The target is a high-potential iron-sulfur protein from Pseudomonadota.

Target sequence: MSTPTRMNRRRFIQLGLAGLASVPTASVVFRHASAADADAPLVDENDPAAVAIGYVHDAEKVDVSRFPKRAGESGATQFCHNCALYQGQGTEGVGPCSVFPGRNVKAAGWCNAWVPAPNKG

Starting antibody Fv, numbered sequentially along each chain: VH: EVQLVESGGGLVQPGGSLRLSCAASGFTLDGSFMHWVRQAPGKGLEWVAATLSISGFATYADSVKGRFTISADTSKNTAYLQMNSLRAEDTAVYYCARGDEEQPFLLDYWGQGTLVTVSS VL: DIQMTQSPSSLSASVGDRVTITCRASQSINIYLAWYQQKPGKAPKLLIYSASTLQSGVPSRFSGSRSGTDFTLTISSLQPEDFATYYCQQYYNGATFGQGTKVEIK

A model of the two together, with the target as the first chain:
């Protein structure tokens, strides 16, 4: 199967014959990032769709009066790069996000759809 | 087999309230974007609201913002639409729909709908 | 806000006819367009996504295409079960539907 699926994460575990590291069992949506994703336009913070869900390029600039989910110590750790919907790599730069098809978000950004990525191992 | 079954529709007077339910089976609701879409008699489809229950996320069409609340109870595998301050223009068949796993606003499965009629 | 304009609003056709329905987005939506079929008294059913990809189980007589912000649904040889209303929907920014195209029996 050439398309990414949820079952790809289990295939890693089954193929872990090398004995290096266990693939985390709580893997989320797995998708191959490509060079085409690097060329995708960045989401416009002023786009009505972005405004509606509180997307910002810099998570430290979230209006917590409108989006209290990011308030406090637990909220302050939320970024796109540790969101289950983020499809980019690493903690810097940009990457794709499922909520904004065909566009990149900032890894240091945030939106109200944020949910913790289970694959933190 | 994926199924979505809406319930809770009925006749209500203007200014009244109604709560719709969408019971899901064949998948777990917690990781899915769930949507409500409505269709007034003889009219087209209008997106109403979406939620991702695991994140507490919800978003609404401007026409219902402040009056409707979408929610979900993952222990019951059920999504809800609480409709307050109902108006005649809210009369419609209300469908729940599931967002595609990779494209949350692509609606891959729909329920049968439940009719809400708002009239004196 | 992205508006989707469908045409025609309705059409009459006979079994075997080639049917073409168009949908235009008010701004670029890339390929993030879906087509749905709705029969009277029934829920919509997803036919096509990503402008041209058939959903599993959809007959090959259905096809979709894109030219810029113009999208086309084609039924190459209309069958009795294809008489329905068809909706386009963008999913680039939230969800917005076209107003629908009713395909009726001639």
């Amino acid at each position: 199967m050439s398309t990414p699926t949820r079952m790809n994460r289990r295939r890693f575990i089954q193929l872990g014959l090398a004995g290096l590291a266990s693939v985390p069992t709580a893997s989320v949506v797995f998708r191959h990032a490509s060079a085409a994703d690097a060329d995708a336009p960045l989401v416009d913070e002023n786009d009505p769709a972005a405004v509606a869900i509180g997307y910002v390029h810099d998570a430290e600039k979230v209006d917590v009066s409108r989006f209290p989910k990011r308030a406090g110590e637990s909220g302050a750790t939320q970024f796109c790069h540790n969101c289950a919907l983020y499809q980019g790599q690493g903690t810097e730069g940009v990457g794709p996000c499922s909520v904004f098809p065909g566009r990149n978000v900032k890894a240091a950004g945030w939106c109200n759809a944020w949910v913790p990525a289970p694959n933190k191992g | 087999e994926v199924q979505l079954v809406e319930s809770g529709g009925g006749l209500v007077q203007p200014g009244g309230s109604l709560r719709l339910s969408c019971a899901a089976s064949g998948f777990t609701l917690d990781g899915s974007f769930m949507h409500w879409v409505r269709q007034a008699p003889g009219k087209g489809l209008e997106w109403v609201a979406a939620t991702l229950s695991i994140s507490g996320f919800a978003t609404y069409a401007d026409s219902v913002k402040g009056r409707f609340t979408i929610s979900a109870d993952t222990s019951k595998n059920t999504a809800y639409l609480q409709m307050n301050s109902l108006r005649a223009e809210d009369t419609a068949v209300y469908y729940c729909a599931r967002g595609d796993e990779e494209q949350p606003f692509l609606l891959d499965y729909w329920g049968q709908g439940t009719l809400v009629t708002v009239s004196s | 806000d992205i508006q989707m304009t469908q045409s025609p609003s309705s059409l009459s056709a006979s079994v075997g006819d080639r049917v073409t329905i168009t949908c235009r987005a008010s701004q670029s939506i890339n390929i993030y367009l879906a087509w749905y079929q709705q029969k009277p008294g029934k829920a919509p059913k997803l036919l096509i996504y990503s402008a041209s990809t058939l959903q599993s189980g959809v007959p090959s007589r259905f096809s979709g295409s894109r030219s810029g912000t113009d999208f086309t649904l084609t039924i190459s040889s209309l069958q009795p079960e294809d008489f329905a209303t068809y909706y386009c929907q963008q999913y680039y920014n939230g969800a917005t539907f076209g107003q629908g195209t009713k395909v009726e029996i001639k």

All structures and binding outcomes here are computed predictions, not measurements.

## Mutant 1

Changing VH phenylalanine 33 to tyrosine and VL asparagine 93 to tyrosine is predicted to be strongly deleterious. In the starting design, VH Phe33 (CDR-H1) rests on target Leu85, while VL Asn93 (CDR-L3) lies against target Ala49 and hydrogen-bonds to Arg103. The mutant has no reliable bound pose. A hydroxyl beside the leucine or a large ring at VL 93 could each be responsible.

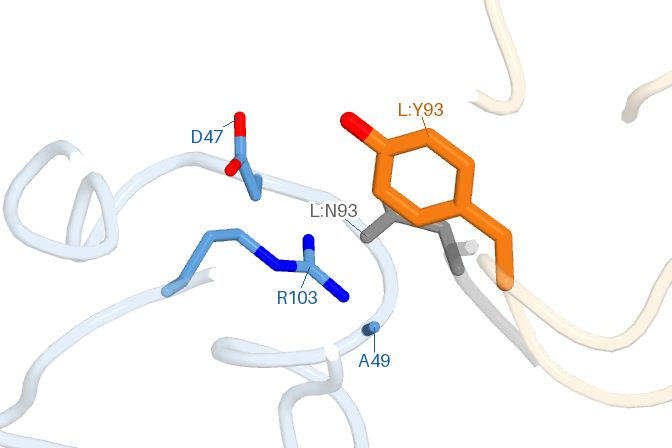
VL asparagine 93 to tyrosine near target Asp47, Ala49 and Arg103, with the old side chain gray, the new one orange and target residues blue. The close-ups each come from a single predicted structure, whose polar contacts are dashed; the description keeps to bonds found in a majority of the models.

## Mutant 2

VH phenylalanine 57 to threonine, together with VL tyrosine 92 to arginine, is predicted to impair binding. VH Phe57 (CDR-H2) covers target Ile53, Asn112 and Ala113; threonine keeps only Asn112, hydrogen-bonding to its backbone. VL Tyr92 lies along target Arg103 and bonds to it through the main chain, whereas arginine reaches the backbone of target Asn46 in a different pose. The new polar contacts apparently cannot replace the aromatic packing.

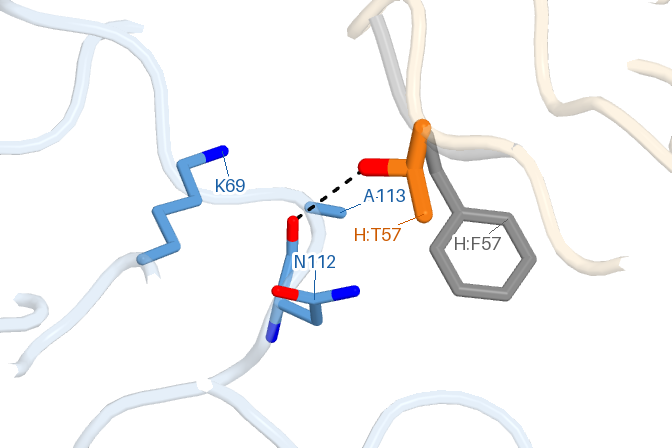
VH phenylalanine 57 to threonine near target Lys69, Asn112 and Ala113, with the old binder overlaid on the new pose.

## Mutant 3

This mutant takes VH phenylalanine 33 to arginine, leucine 52 to phenylalanine and isoleucine 54 to methionine, and is predicted to impair binding severely. The original residues meet nonpolar surface: VH Phe33 contacts target Leu85, VH Leu52 grazes Leu85 and Ala113, and VH Ile54 sits on Val115. Placing a charge here and reshaping its neighbours plausibly spoils the fit, and no dependable pose emerges.

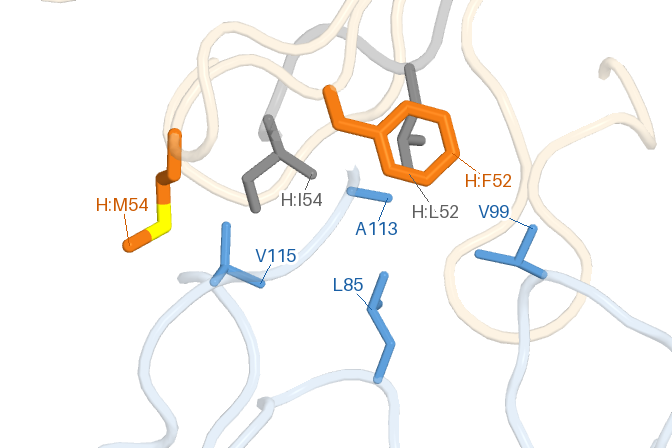
VH leucine 52 to phenylalanine and isoleucine 54 to methionine, with target Leu85, Val99, Ala113 and Val115.

## Mutant 4

VH aspartate 30 to serine and VL asparagine 93 to serine are together predicted to be beneficial. VH 30 has no lasting target contact in either form. As the pose shifts, VL Ser93 gives up packing on target Ala49 but keeps a hydrogen bond to Arg103 and adds one to Asp47. A small hydroxyl may suit these charged partners, although the edits are not tested separately. Both carry forward in the new incumbent.

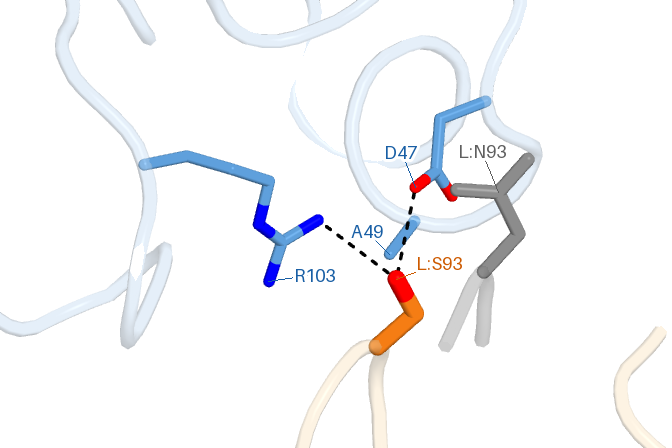
VL asparagine 93 to serine, with target Asp47, Ala49 and Arg103.

## Mutant 5

With VH leucine 52 to valine, VH arginine 98 to alanine and VL tyrosine 92 to asparagine, the predicted effect is strongly deleterious. In the incumbent, VL Tyr92 packs against target Pro101 and Arg103, VH Leu52 touches the target lightly, and VH Arg98 makes no stable contact. The mutant cannot be placed with confidence. Losing the ring is one likely cause, but VH Arg98 may also support CDR-H3 from its base.

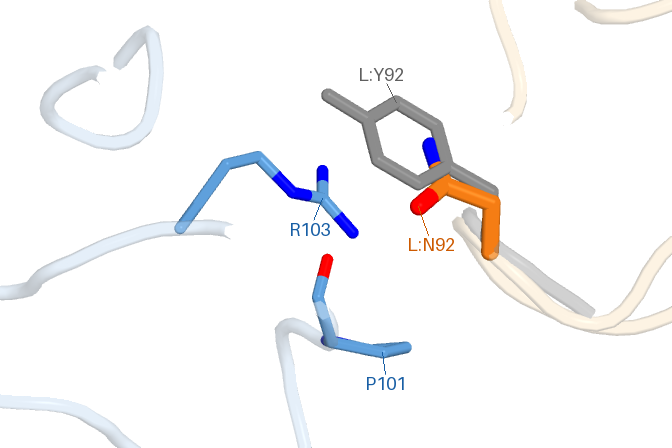
VL tyrosine 92 to asparagine near target Pro101 and Arg103, with the mutant overlaid on the earlier pose.

## Mutant 6

Two CDR-H3 edits, VH glutamate 101 to aspartate and glutamate 102 to histidine, are predicted to impair binding. The shorter VH Asp101 preserves the glutamate's salt bridge to target Arg10. VH Glu102 only brushes target Ser98, while histidine, in a shifted pose, packs against Arg6, Met7 and Arg9 and bonds to the backbone of Arg6 and Met7. These added contacts with the target's N-terminal segment do not explain the decline.

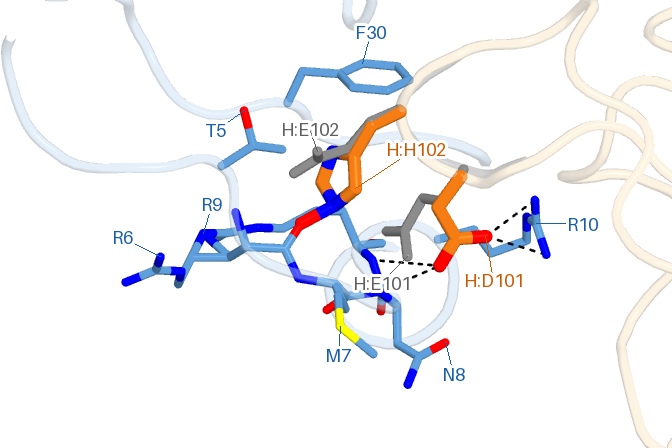
VH glutamate 101 to aspartate and glutamate 102 to histidine near target Thr5 through Arg10 and Phe30, with the old binder overlaid on the new pose.

## Mutant 7

Taking VH serine 32 to aspartate and VL serine 93 to arginine is predicted to be deleterious. VH 32, previously without a steady partner, forms a salt bridge with target Arg10. VL Arg93 abandons the serine's bonds to target Asp47 and Arg103 and lies on Val51.

The pose shifts too: VH Phe33 moves from target Leu85 to Ile53, VH Ile54 moves from Val115 to Leu85, and VH Pro104 picks up Ala49. VH Ser55 loses its main-chain bond to target Lys69. This rearrangement probably costs more than the salt bridge returns.

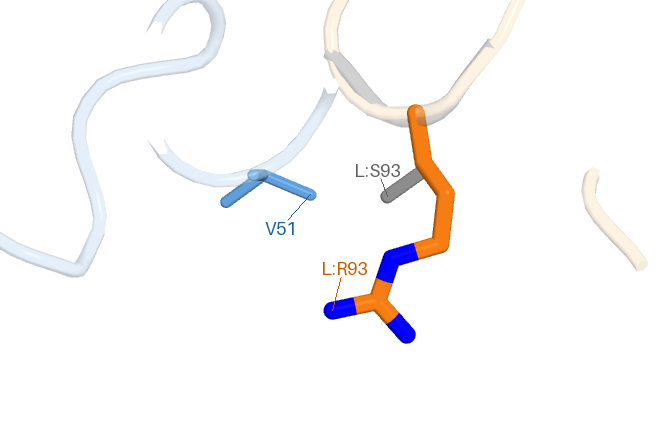
VL serine 93 to arginine near target Val51, with the old binder overlaid on the new pose.

## Mutant 8

A single edit, VH glutamate 102 to lysine, is predicted to improve binding. The glutamate hardly reaches target Ser98; after a shift in pose, lysine lays its long side chain against target Phe30. The gain belongs to this edit, though the contact alone may not explain it, since the charge also reverses and neighbouring VH Glu101 no longer pairs with target Arg10. This mutant becomes the incumbent.

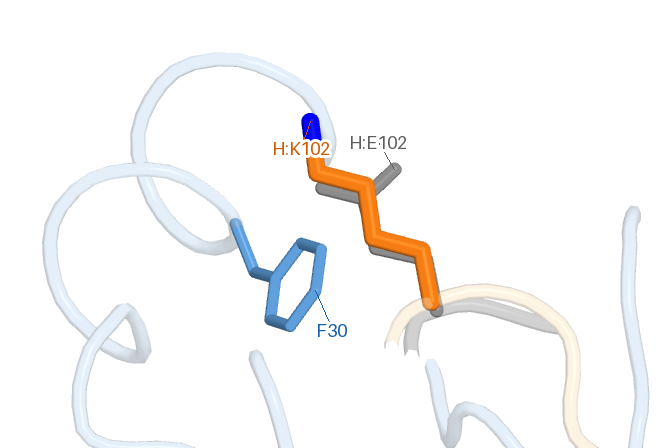
VH glutamate 102 to lysine near target Phe30, with the old binder overlaid on the new pose.

## Mutant 9

VH glutamate 101 to leucine plus VL asparagine 30 to serine is predicted to be neutral. Where the glutamate has no steady contact, VH Leu101 packs on target Leu85 and bonds through its backbone to Ser98. VL 30 stays uninvolved. VH Pro104 gains target Val99 while VH Ser55 loses Val115, so gains and losses may cancel. The incumbent is unchanged.

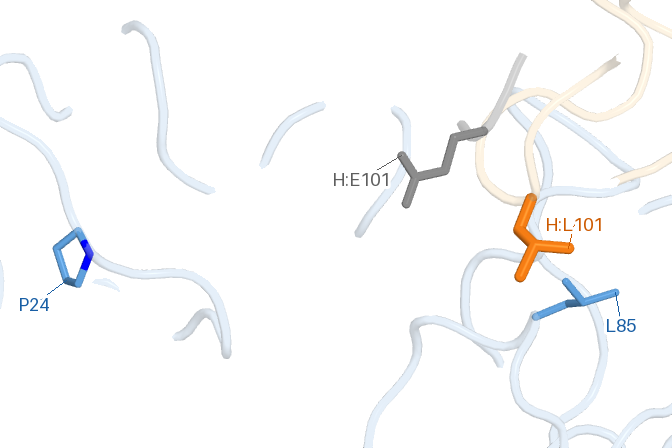
VH glutamate 101 to leucine, with target Pro24 and Leu85.

## Mutant 10

The combination of VH glycine 31 to serine, VL tyrosine 32 to histidine and VL tyrosine 92 to phenylalanine is predicted to impair binding greatly. VL Tyr32 (CDR-L1) covers target Pro101 and Gly102 and hydrogen-bonds to the Gly102 backbone. In a shifted pose, the shorter histidine retains only Pro101. VL Phe92 preserves the tyrosine's contacts, and VH 31 has no steady partner before or after. That makes VL 32 the leading suspect, although no mutant isolates it.

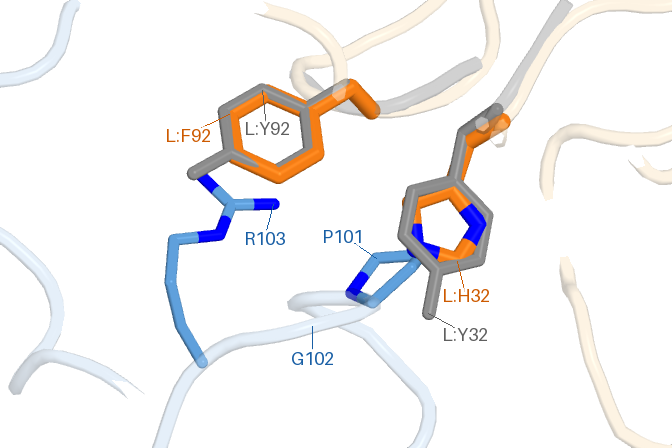
VL tyrosine 32 to histidine and tyrosine 92 to phenylalanine, with target Pro101, Gly102 and Arg103.

## Mutant 11

VH glutamate 101 to leucine, VH glutamine 103 to lysine and VL glycine 94 to phenylalanine are jointly predicted to be beneficial. VL Gly94 scarcely touches target Ala49, whereas phenylalanine spreads across Ala49, Ala52 and Ile53, a nonpolar helical surface suited to a broad ring. VH Leu101 again engages target Leu85 and Ser98, and VH Pro104 adds Val99. VH 103 loses its faint contact with target Pro101, and VL Ser93 releases Asp47.

Because the leucine is part of neutral mutant 9, VL Phe94 is the likeliest contributor, but this remains an inference. All three edits pass into the new incumbent.

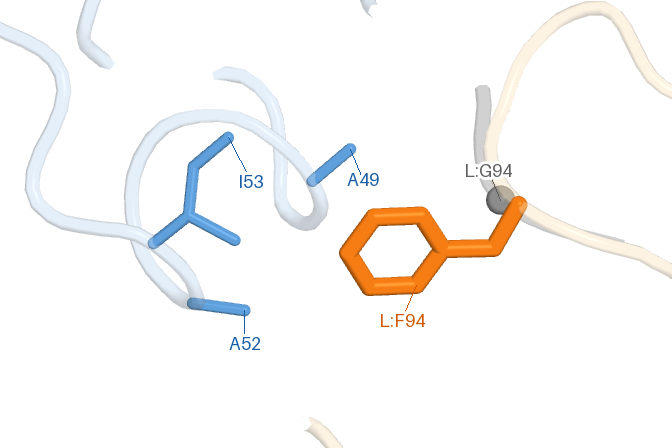
VL glycine 94 to phenylalanine, with target Ala49, Ala52 and Ile53.

## Mutant 12

Changing VH serine 55 to isoleucine, VL tyrosine 92 to isoleucine and VL serine 93 to phenylalanine is predicted to be highly deleterious. In the incumbent, VH Ser55 lies on target Ala113 with its backbone bonded to Lys69, VL Tyr92 holds target Pro101 and Arg103, and VL Ser93 just grazes Ala49 and Arg103. No trustworthy pose results. Enlarging the serines and removing the tyrosine ring may disturb both chains' footing.

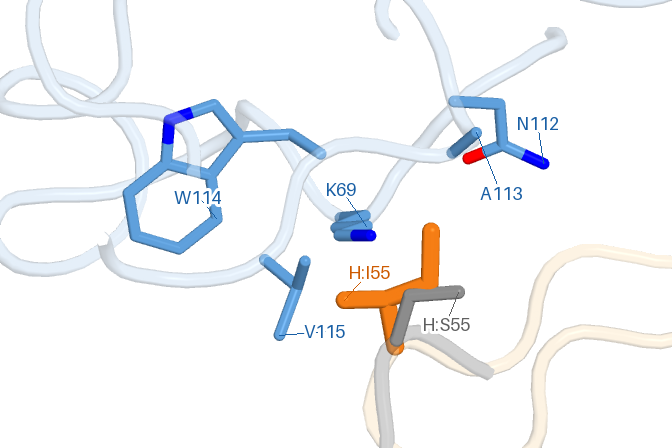
VH serine 55 to isoleucine near target Lys69 and Asn112 through Val115, with the mutant overlaid on the earlier pose.

## Mutant 13

For VH serine 55 to threonine and VH lysine 102 to leucine, the prediction is sharply impaired binding. VH Thr55 packs on target Val115 but loses the serine's contact with Ala113 and its main-chain bond to Lys69. At VH 102, lysine and leucine alike only skim target Gln87 and Ser98. Branching at VH 55 may displace the backbone, though the lost positive charge could also matter.

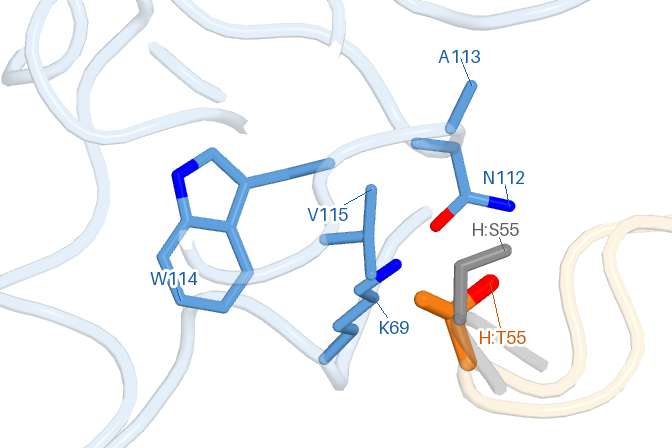
VH serine 55 to threonine, with target Lys69 and Asn112 through Val115.

## Mutant 14

VL tyrosine 32 to arginine, tyrosine 91 to methionine and tyrosine 92 to leucine are together predicted to be severely deleterious. The original rings all meet target Pro101, VL Tyr91 only lightly, while VL Tyr32 also holds Gly102 and VL Tyr92 holds Arg103. The mutant yields no convincing pose, consistent with this target loop needing aromatic partners.

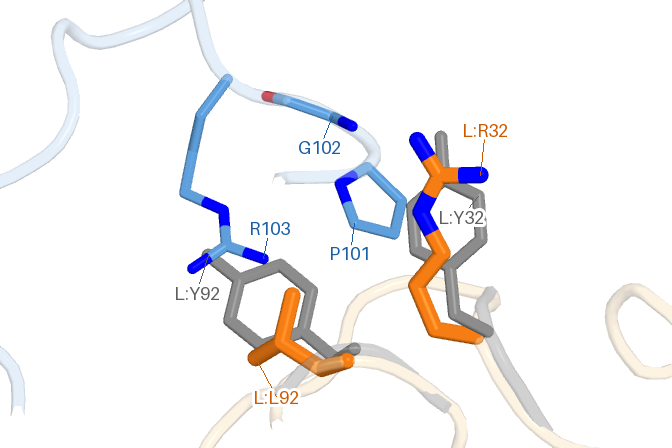
VL tyrosine 32 to arginine and tyrosine 92 to leucine near target Pro101, Gly102 and Arg103, with the mutant overlaid on the earlier pose.

## Final design

The best design is mutant 11, with a confidently modelled interface and much better predicted binding than the start. It carries VH Ser30, Leu101, Lys102 and Lys103, and VL Ser93 and Phe94.

Final sequence: VH: EVQLVESGGGLVQPGGSLRLSCAASGFTLSGSFMHWVRQAPGKGLEWVAATLSISGFATYADSVKGRFTISADTSKNTAYLQMNSLRAEDTAVYYCARGDLKKPFLLDYWGQGTLVTVSS VL: DIQMTQSPSSLSASVGDRVTITCRASQSINIYLAWYQQKPGKAPKLLIYSASTLQSGVPSRFSGSRSGTDFTLTISSLQPEDFATYYCQQYYSFATFGQGTKVEIK

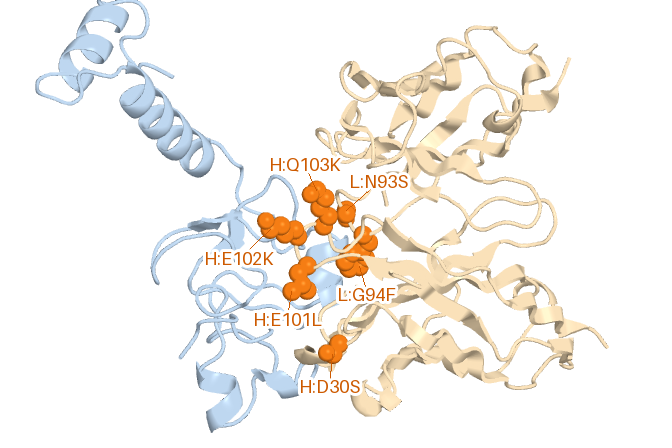
The final complex, with the target pale blue, the binder pale orange and side chains that differ from the start as orange spheres.

## What the target wants

The predictions favor aromatic rings at VL 32 and VL 92 against the target's Pro101–Arg103 loop, with tyrosine at VL 32 to reach the Gly102 backbone. They also favor phenylalanine at VL 94 and VH 57, covering target Ala49, Ala52, Ile53, Asn112 and Ala113 between them. Nonpolar VH Phe33 and Leu101 meet target Leu85, VH Ile54 meets Val115, and VH Pro104 meets Ser98 and Val99. Small serines suit VH 55, whose backbone bonds to target Lys69, and VL 93. Lysine is preferred over glutamate at VH 102, the only edit tested alone.

Although grouped edits leave individual blame uncertain, the predictions argue against removing the interface rings, adding polarity at VH 33, enlarging VH 55 or VL 93, and trading established contacts for new ones with the target's N-terminal arginines.